Building an antibody interface on emfourin

The surface covered here is a face of strands and adjoining loops on emfourin, a protealysin inhibitor from an unclassified Zunongwangia. The binder is an antibody Fv. All structures and binding effects described are computed, and none has been measured.

The target, possibly one domain of the full protein: MKIHCAKSGGFMGRLQSCTLELDELNPSENEAFKEVVKKKDLRDENARDSFVYCFSFEENNIPKEINIEESLIQENMQAFIDKVNSKLT

The starting design: VH: QVQLVQSGAEVRKPGASTKVSCKASGYTFTDYAMHWVRQAPGQGLEWMGIIRVRLRRTTYAQKLQGRVTMTRDTSTSTVYMELSSLRSEDTAVYYCARKDDSSTSSPGYLKYWGQGTLVTVSS VL: QSVLTQPSSVSGTPGQRVTISCSGSSSDTDLFGRNWYQQLPGTAPKLLIYGNSQRPSGVPDRFSGSKSGTSASLAISGLQSEDEADYYCAAKDVILRVYVFGGGTKLTVL

Here is the predicted structure of the unmutated complex.
């Protein structure tokens, strides 16, 4: 399964992206990704300059897109986010 | 029922700026992103960008990066598109458009469209 | 950036079936499917097909869509004079996070 990852934001709307294969994740990164997938919409009305992560993938033949503001990333997601950040260009 | 009502036609000189408004009604404004699409006379549709209203995040078409700004005012349920350093090639009808569903399973299609705003750039 | 390529024009006679192609330059525009819009003269575009083949409420079933690989097709059966319009395919580029429209196809009903 491919996971299309993007990090966008900051004052100038900078975009960084990467693509990950699910099988590139170690066990802790995989558990962190499962926590990301469980998320509902997260809102930070004051986060003008914060970054937003966007993950696009197919689950059970259904395309999904999940947006998470950087300020709302939880500790149990961090291993996956660190993996994403190491691959962003 | 969902409605998107845009500001009226404008005439601008080259080098000026234009700011087109799009007032939304009939839904929870912050739950949906708003797209802007333009169409020059006799030409095809050109996607300009998107604003995620809740997150205040924007993505712009690369061609327009640096000249376009999209903002919103949640108290009036209004999205704005501002285009600066206008050229004659910017003469177009400008549309705001919203997709059908805010869910992550939505394919991101544009179901609801404003009536369009003609912006004419002439010297 | 991915490009969606459409023929500039197609034509048909009333009652016939016509198709309009939409070829993607890469798979970057495949994940969320192809959407199709009809634009009658002087009007805003109207959504005809989403997710490759789904019709919104109010669109007749003589409009149908399909996709194979990076190529999509809009079919109009039982062609009518009011179908004379411009037709656009569109998709999301998931790498660049932008929307892409095809160049449009003018349908003439002879």
């Amino acid at each position: 399964m491919k996971i299309h990852c993007a990090k966008s934001g900051g004052f100038m709307g900078r975009l960084q992206s990467c693509t990950l294969e699910l099988d590139e994740l170690n066990p802790s990164e995989n558990e962190a990704f499962k926590e990301v997938v469980k998320k509902k919409d997260l809102r930070d009305e004051n986060a003008r300059d914060s970054f937003v992560y966007c993950f696009s993938f197919e689950e059970n033949n259904i395309p999904k897109e999940i947006n998470i503001e950087e300020s709302l990333i939880q500790e149990n997601m961090q291993a996956f986010i660190d993996k994403v950040n190491s691959k962003l260009t | 029922q969902v409605q998107l009502v845009q500001s009226g036609a404008e005439v601008r000189k080259p080098g000026a700026s234009t700011k087109v408004s799009c007032k939304a009604s009939g839904y929870t404004f912050t739950d949906y992103a708003m797209h802007w699409v333009r169409q020059a006379p006799g030409q095809g549709l050109e996607w300009m960008g998107i604003i995620r209203v809740r997150l205040r995040r924007t993505t712009y078409a690369q061609k327009l990066q640096g000249r376009v700004t999209m903002t919103r005012d949640t108290s009036t349920s209004t999205v704005y598109m501002e285009l600066s350093s206008l050229r004659s090639e910017d003469t177009a009808v400008y549309y705001c458009a919203r997709k059908d569903d805010s869910s992550t399973s939505s394919p991101g299609y544009l179901k609801y469209w404003g009536q369009g705003t003609l912006v004419t750039v002439s010297s | 950036q991915s490009v969606l390529t459409q023929p500039s024009s197609v034509s048909g006679t009333p009652g016939q079936r016509v198709t309009i192609s939409c070829s993607g330059s890469s798979s970057d525009t495949d994940l969320f499917g192809r959407n199709w819009y009809q634009q009658l003269p002087g009007t805003a575009p109207k959504l005809l097909i989403y997710g490759n083949s789904q019709r919104p409420s109010g669109v007749p079933d003589r409009f149908s869509g399909s996709k194979s690989g990076t190529s999509a097709s809009l079919a109009i059966s039982g062609l009518q004079s009011e179908d004379e319009a411009d037709y656009y395919c569109a998709a999301k580029d998931v790498i660049l996070r932008v929307y892409v429209f095809g160049g449009g196809t003018k349908l003439t009903v002879l």

Numbering runs sequentially along each chain, not by an antibody scheme. Binder residues carry VH or VL, and unprefixed residues are the target's. Each variant is made from, and compared with, the working design, the best so far.

At the outset, CDR-H2 lies against R43, V52 and E69, while CDR-H3 follows the strand at E65. CDR-L1 covers S56 and P63, and CDR-L3 reaches from H4 across to E65.

The first variant, VH R52->H/VL F32->Y, decreases predicted affinity. VH R52 only grazes N67 beforehand, whereas VL F32 rests on S56, P63 and K64. The variant cannot be placed reliably on the target, so the structure does not say which substitution is responsible.

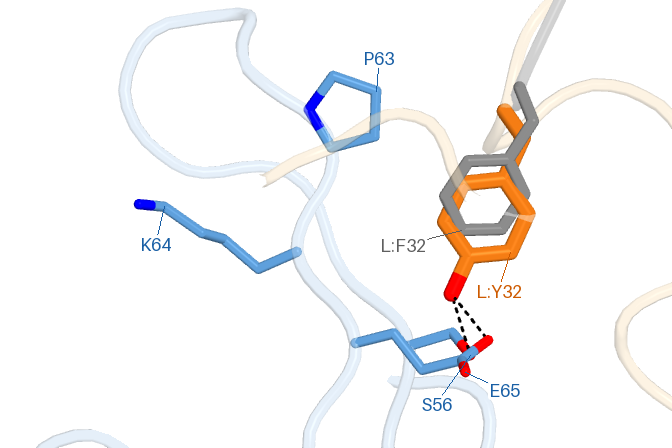
VL F32->Y near target S56, P63, K64 and E65, with the old side chain gray, the new one orange and target residues blue. In every panel, a dashed line is a polar contact in that particular model; some don't hold up in repeat predictions, and the text doesn't count them.

With VH R54->G/L55->F, predicted affinity increases. VH R54 had pressed its positive charge against R43. Glycine removes that likely repulsion, and VH D31 now forms a salt bridge with R43. At VH 55, the phenylalanine keeps the leucine's contacts with V52 and E69 and extends to D41, L42, R43 and N67. Charge relief and broader packing may both help, and the pair enters the working design.

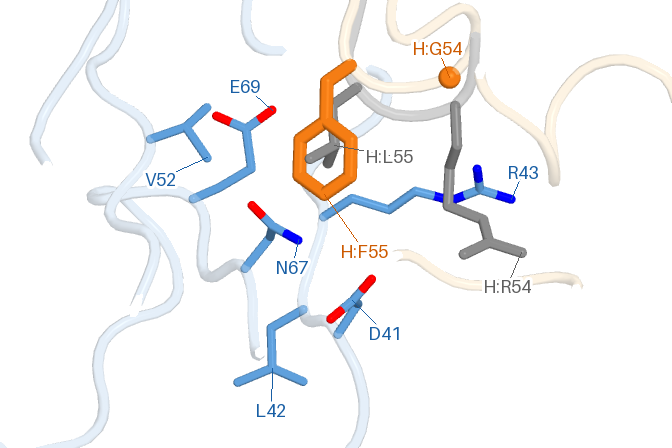
VH R54->G/L55->F with target D41, L42, R43, V52, N67 and E69.

Predicted affinity decreases for VH S105->T/VL L31->I/VL R97->S. In the working design, VH S105 pairs its backbone with that of E65, VL L31 lies on S56, F57 and P63, and VL R97 bonds to S56 and E65. Serine is probably too short to replace the arginine, but the binding mode becomes uncertain and the cause stays open.

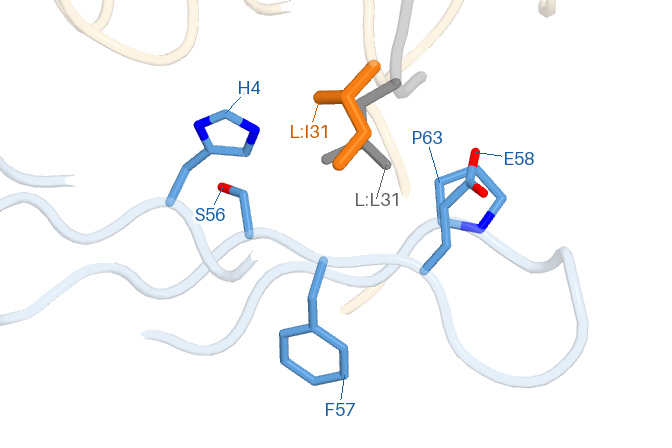
VL L31->I beside target H4, S56, F57, E58 and P63.

VH F55->R/R56->H also decreases predicted affinity. The new VH R55 forms a salt bridge with E69 and touches D44, but gives up the ring's broad footprint. Histidine at VH 56 removes a like-charge approach to R48 without finding a steady contact, and neighbouring hydrogen bonds to R43 and S50 disappear. Better charge matching apparently does not repay these losses.

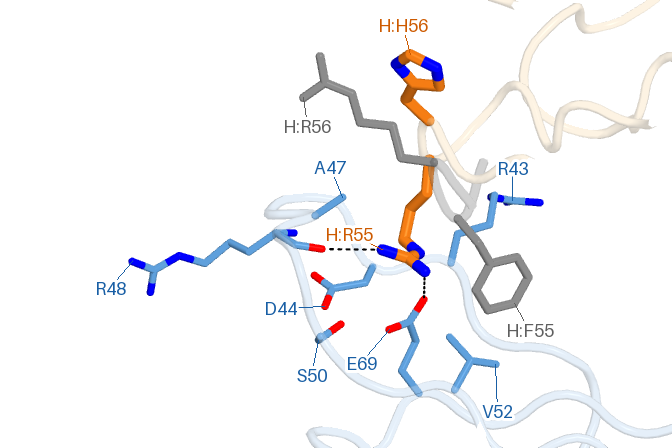
VH F55->R/R56->H among target R43, D44, A47, R48, S50 and E69.

VH R57->M/VL R97->F brings an increase in predicted affinity. VH 57 trades hydrogen bonds to R48 and S50 and a salt bridge with E69 for methionine packing on S8 and V52. VL 97 gives up its bonds to S56 and E65, and its ring covers H4, C5 and L15 as well as A6 and C54. Meanwhile, VH R52 picks up a salt bridge with E65. These largely nonpolar patches plausibly prefer hydrophobic cover to a partly buried charge. Both substitutions are kept.

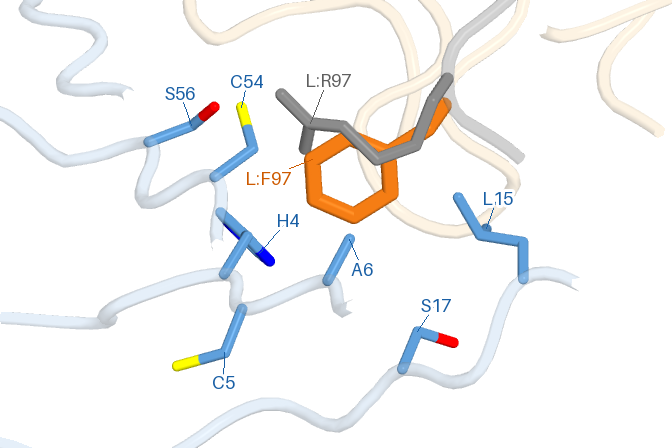
VL R97->F against target H4, C5, A6, L15, C54 and S56.

For VH S103->T/S105->F, predicted affinity is essentially unchanged. VH 103 has no steady contact as either residue. Phenylalanine at VH 105 packs on P63 and K64, where serine only brushed I62 and P63, but the added contact brings no evident benefit and the pair is left out.

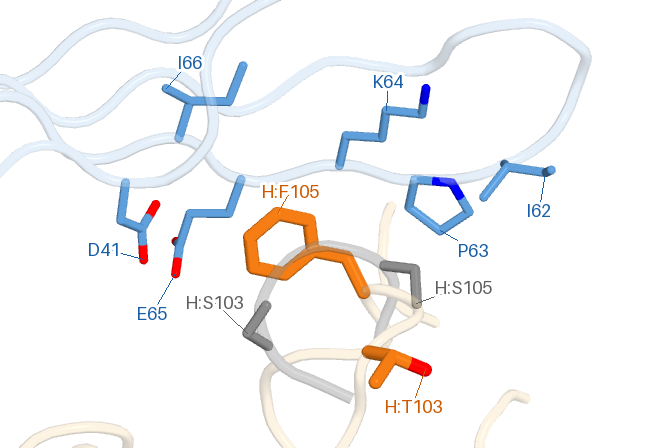
VH S103->T/S105->F near target I62, P63, K64 and E65.

VL F32->Y/L96->I gives a decrease in predicted affinity. The tyrosine still packs on S56 and P63 and adds hydrogen bonds to S56 and the K64 backbone, while VL 96 remains at the fringe of L15. Elsewhere, VH F55 loses L42. The new bonds may not repay the cost of stripping water from a hydroxyl, although neither variant with this tyrosine tests it alone.

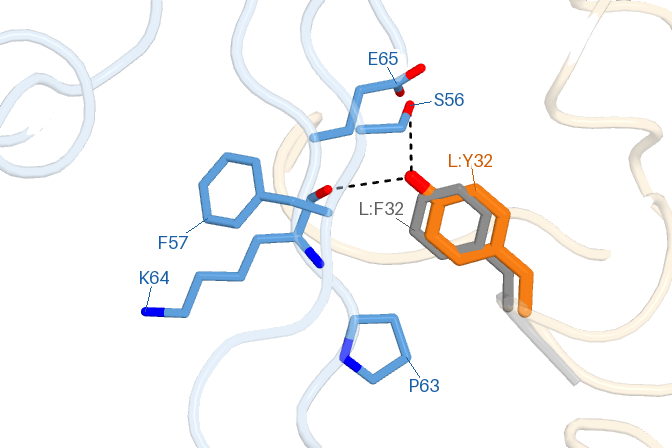
VL F32->Y with target S56, F57, P63, K64 and E65.

Predicted affinity decreases sharply with VH R56->A/VL L31->N. Although it sits near the positive R48, VH R56 had packed on that residue and hydrogen-bonded to the A47 backbone, which an alanine side chain cannot do. Asparagine brings a polar group to the leucine's place on F57 and P63. No dependable complex emerges, and either change could be at fault.

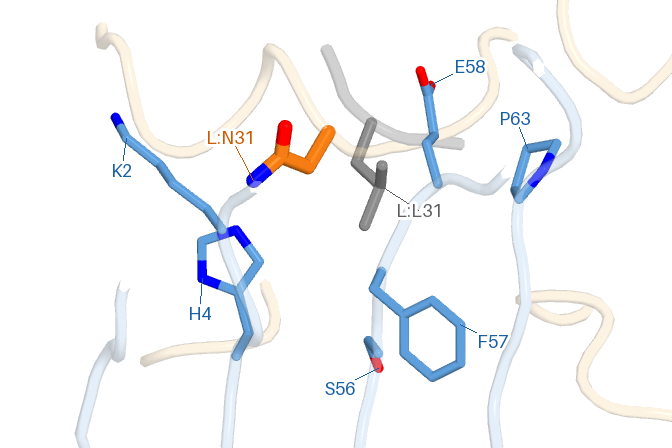
VL L31->N beside target H4, S56, F57, E58 and P63.

The pair VH S105->N/VL L31->F decreases predicted affinity. The asparagine only skims K64, E65 and I66. The phenylalanine keeps the leucine's partners and adds H4 and E58, while VH P107 loses its packing on E65. The contacts give no clear reason for the decrease.

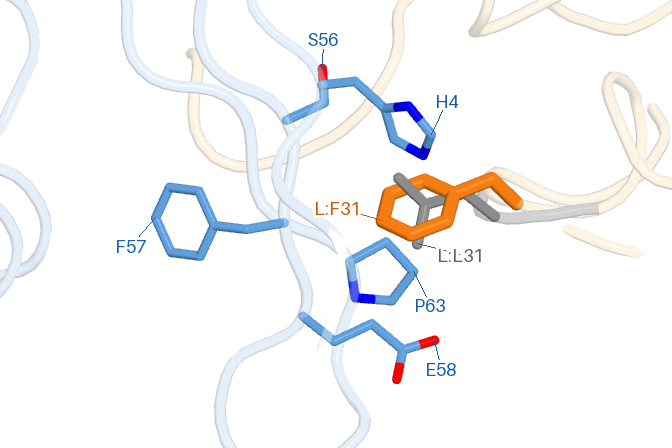
VL L31->F against target H4, S56, F57, E58 and P63.

A large decrease in predicted affinity follows VH R56->E/VL F97->P. Glutamate might seem a good partner for R48, but it makes no steady contact. Proline abandons the whole patch around A6 and C54 and may also distort CDR-L3. The binder shifts, and VH F55 loses D41, N67 and E69, so the disruption reaches both aromatic anchors.

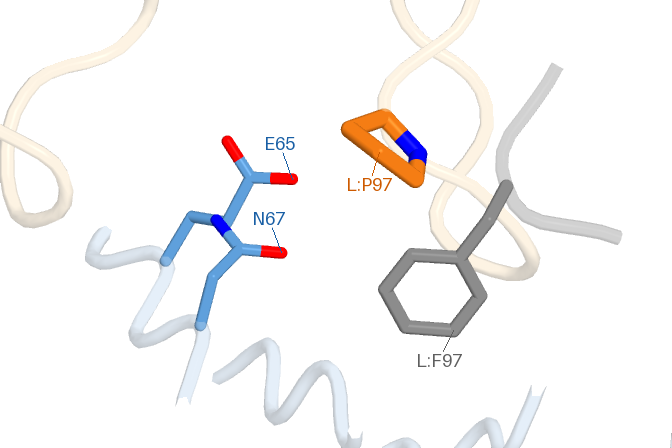
VL F97->P with target E65 and N67, the old binder laid onto the new pose.

With VH S105->F/VL V98->T, predicted affinity increases. VH F105 packs on K64, and VL 98 has no steady target contact before or after. Farther away, the VH R56 backbone bonds to that of G10, and framework VH Y60 settles on F11 and M12. Since VH F105 gave no gain when paired with VH T103, the threonine in VL may be acting indirectly, perhaps on how the domains sit together. Both substitutions carry forward.

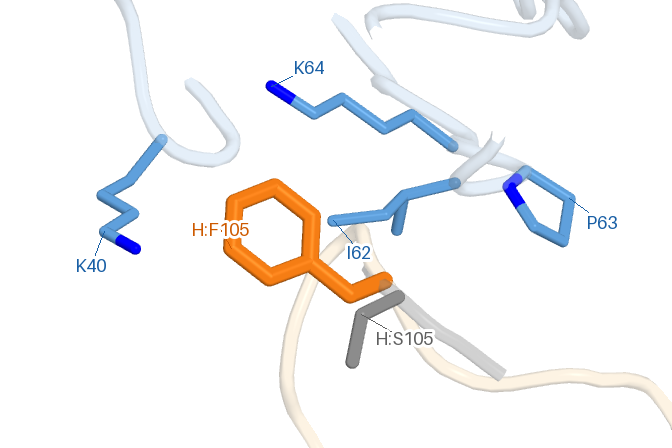
VH S105->F near target K40, I62, P63 and K64.

VH P107->L/VL L31->P decreases predicted affinity steeply, leaving no trustworthy binding mode. VH P107 had no steady contact, whereas VL L31 covered S56, F57, E58 and P63. Proline there shortens the side chain and constrains the backbone, making it the likelier cause.

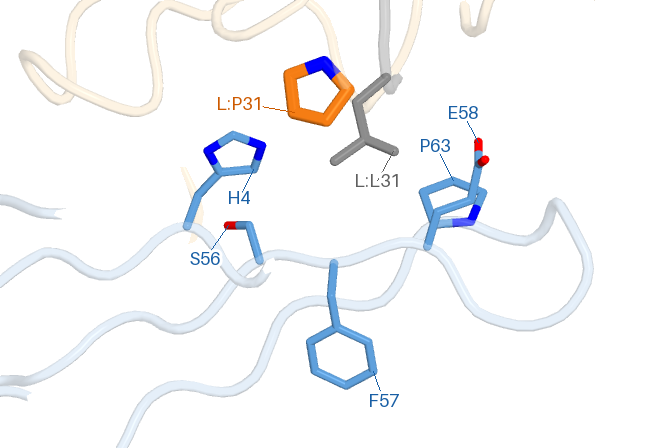
VL L31->P beside target H4, S56, F57, E58 and P63.

Predicted affinity decreases with VH F55->Y/VL L96->V. The tyrosine retains R43, V52, N67 and E69 but loses D41 and L42, and the valine just reaches L15. New hydrogen bonds form from VH T104 and VL I95, but contacts with G10 and F11 are lost. The hydroxyl may fit poorly here, with effects that spread along CDR-H2.

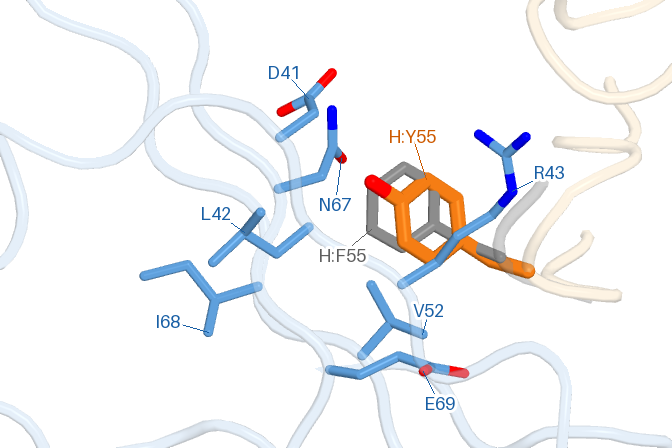
VH F55->Y with target D41, L42, R43, V52, N67 and E69.

For VH R56->G/F105->R, the decrease in predicted affinity is large. Glycine loses the arginine's contacts with G10, F11, A47 and R48, and VH I51 and VH T58 also come off F11. VH R105 hydrogen-bonds to the V37 and E65 backbones but puts positive charge beside K64. Every replacement of VH R56 has come with a decrease, suggesting that its contacts outweigh any repulsion from R48.

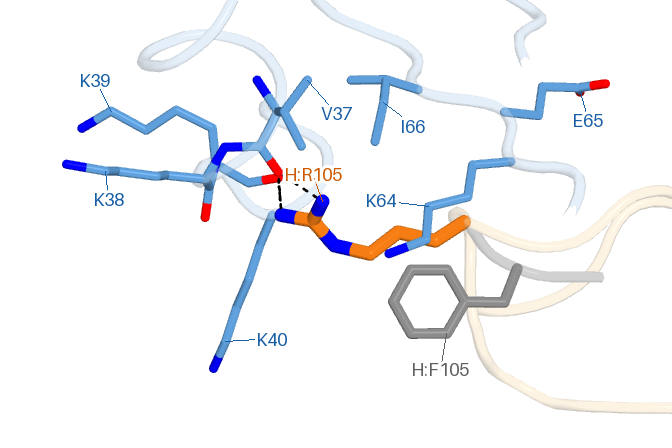
VH F105->R near target V37, K40, K64 and E65.

VH P107->L/G108->S/Y109->G increases predicted affinity and becomes the working design. None of the three original residues had a steady target contact. Now VH L107 packs on P63, and VH T30 gains a hydrogen bond to R43. The other two substitutions stay off the target and may reshape CDR-H3, so the credit cannot be divided. This result also strengthens the suspicion that VL P31 caused the earlier decrease seen with VH L107.

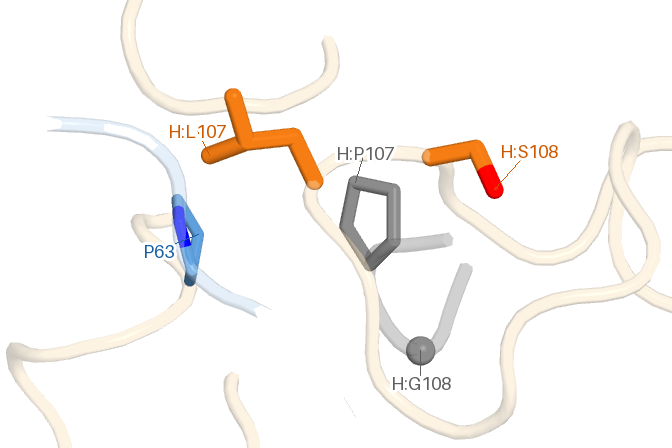
VH P107->L/G108->S near target P63.

This is the best design of the run. It carries VH R54->G/L55->F/R57->M/S105->F/P107->L/G108->S/Y109->G and VL R97->F/V98->T. Its predicted affinity is far above the start's, though confidence in the modelled interface is only moderate.

The final design: VH: QVQLVQSGAEVRKPGASTKVSCKASGYTFTDYAMHWVRQAPGQGLEWMGIIRVGFRMTTYAQKLQGRVTMTRDTSTSTVYMELSSLRSEDTAVYYCARKDDSSTFSLSGLKYWGQGTLVTVSS VL: QSVLTQPSSVSGTPGQRVTISCSGSSSDTDLFGRNWYQQLPGTAPKLLIYGNSQRPSGVPDRFSGSKSGTSASLAISGLQSEDEADYYCAAKDVILFTYVFGGGTKLTVL

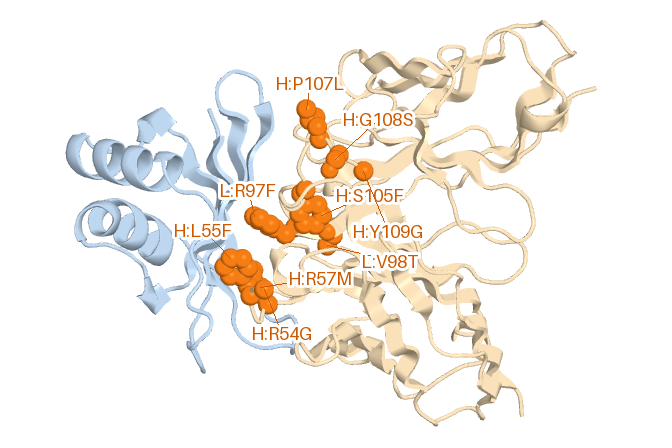
The final complex, with the target pale blue, the binder pale orange and side chains that differ from the start as orange spheres.

The predictions favor hydrophobic cover across the strands: phenylalanine at VH 55 spanning L42, V52 and E69, methionine at VH 57 on S8 and V52, and phenylalanine at VL 97 over H4, A6 and C54. Around P63 they favor VL L31, VL F32 and VH L107. The F11 loop is held by VH I51, VH R56, VH T58 and framework residues including VH Y60. Charged partners suit R43, met by VH D31, and E65, met by VH R52 and VL K92.

They disfavor positive charge at VH 54 beside R43, tyrosine or arginine at VH 55, tyrosine at VL 32, proline at VL 97, and the replacements tried for VH R56 and VL L31. Because substitutions always came in groups, these preferences are inferences. Overall, the predictions favor well-fitted packing that preserves neighbouring contacts over an added hydrogen bond or salt bridge that disturbs them.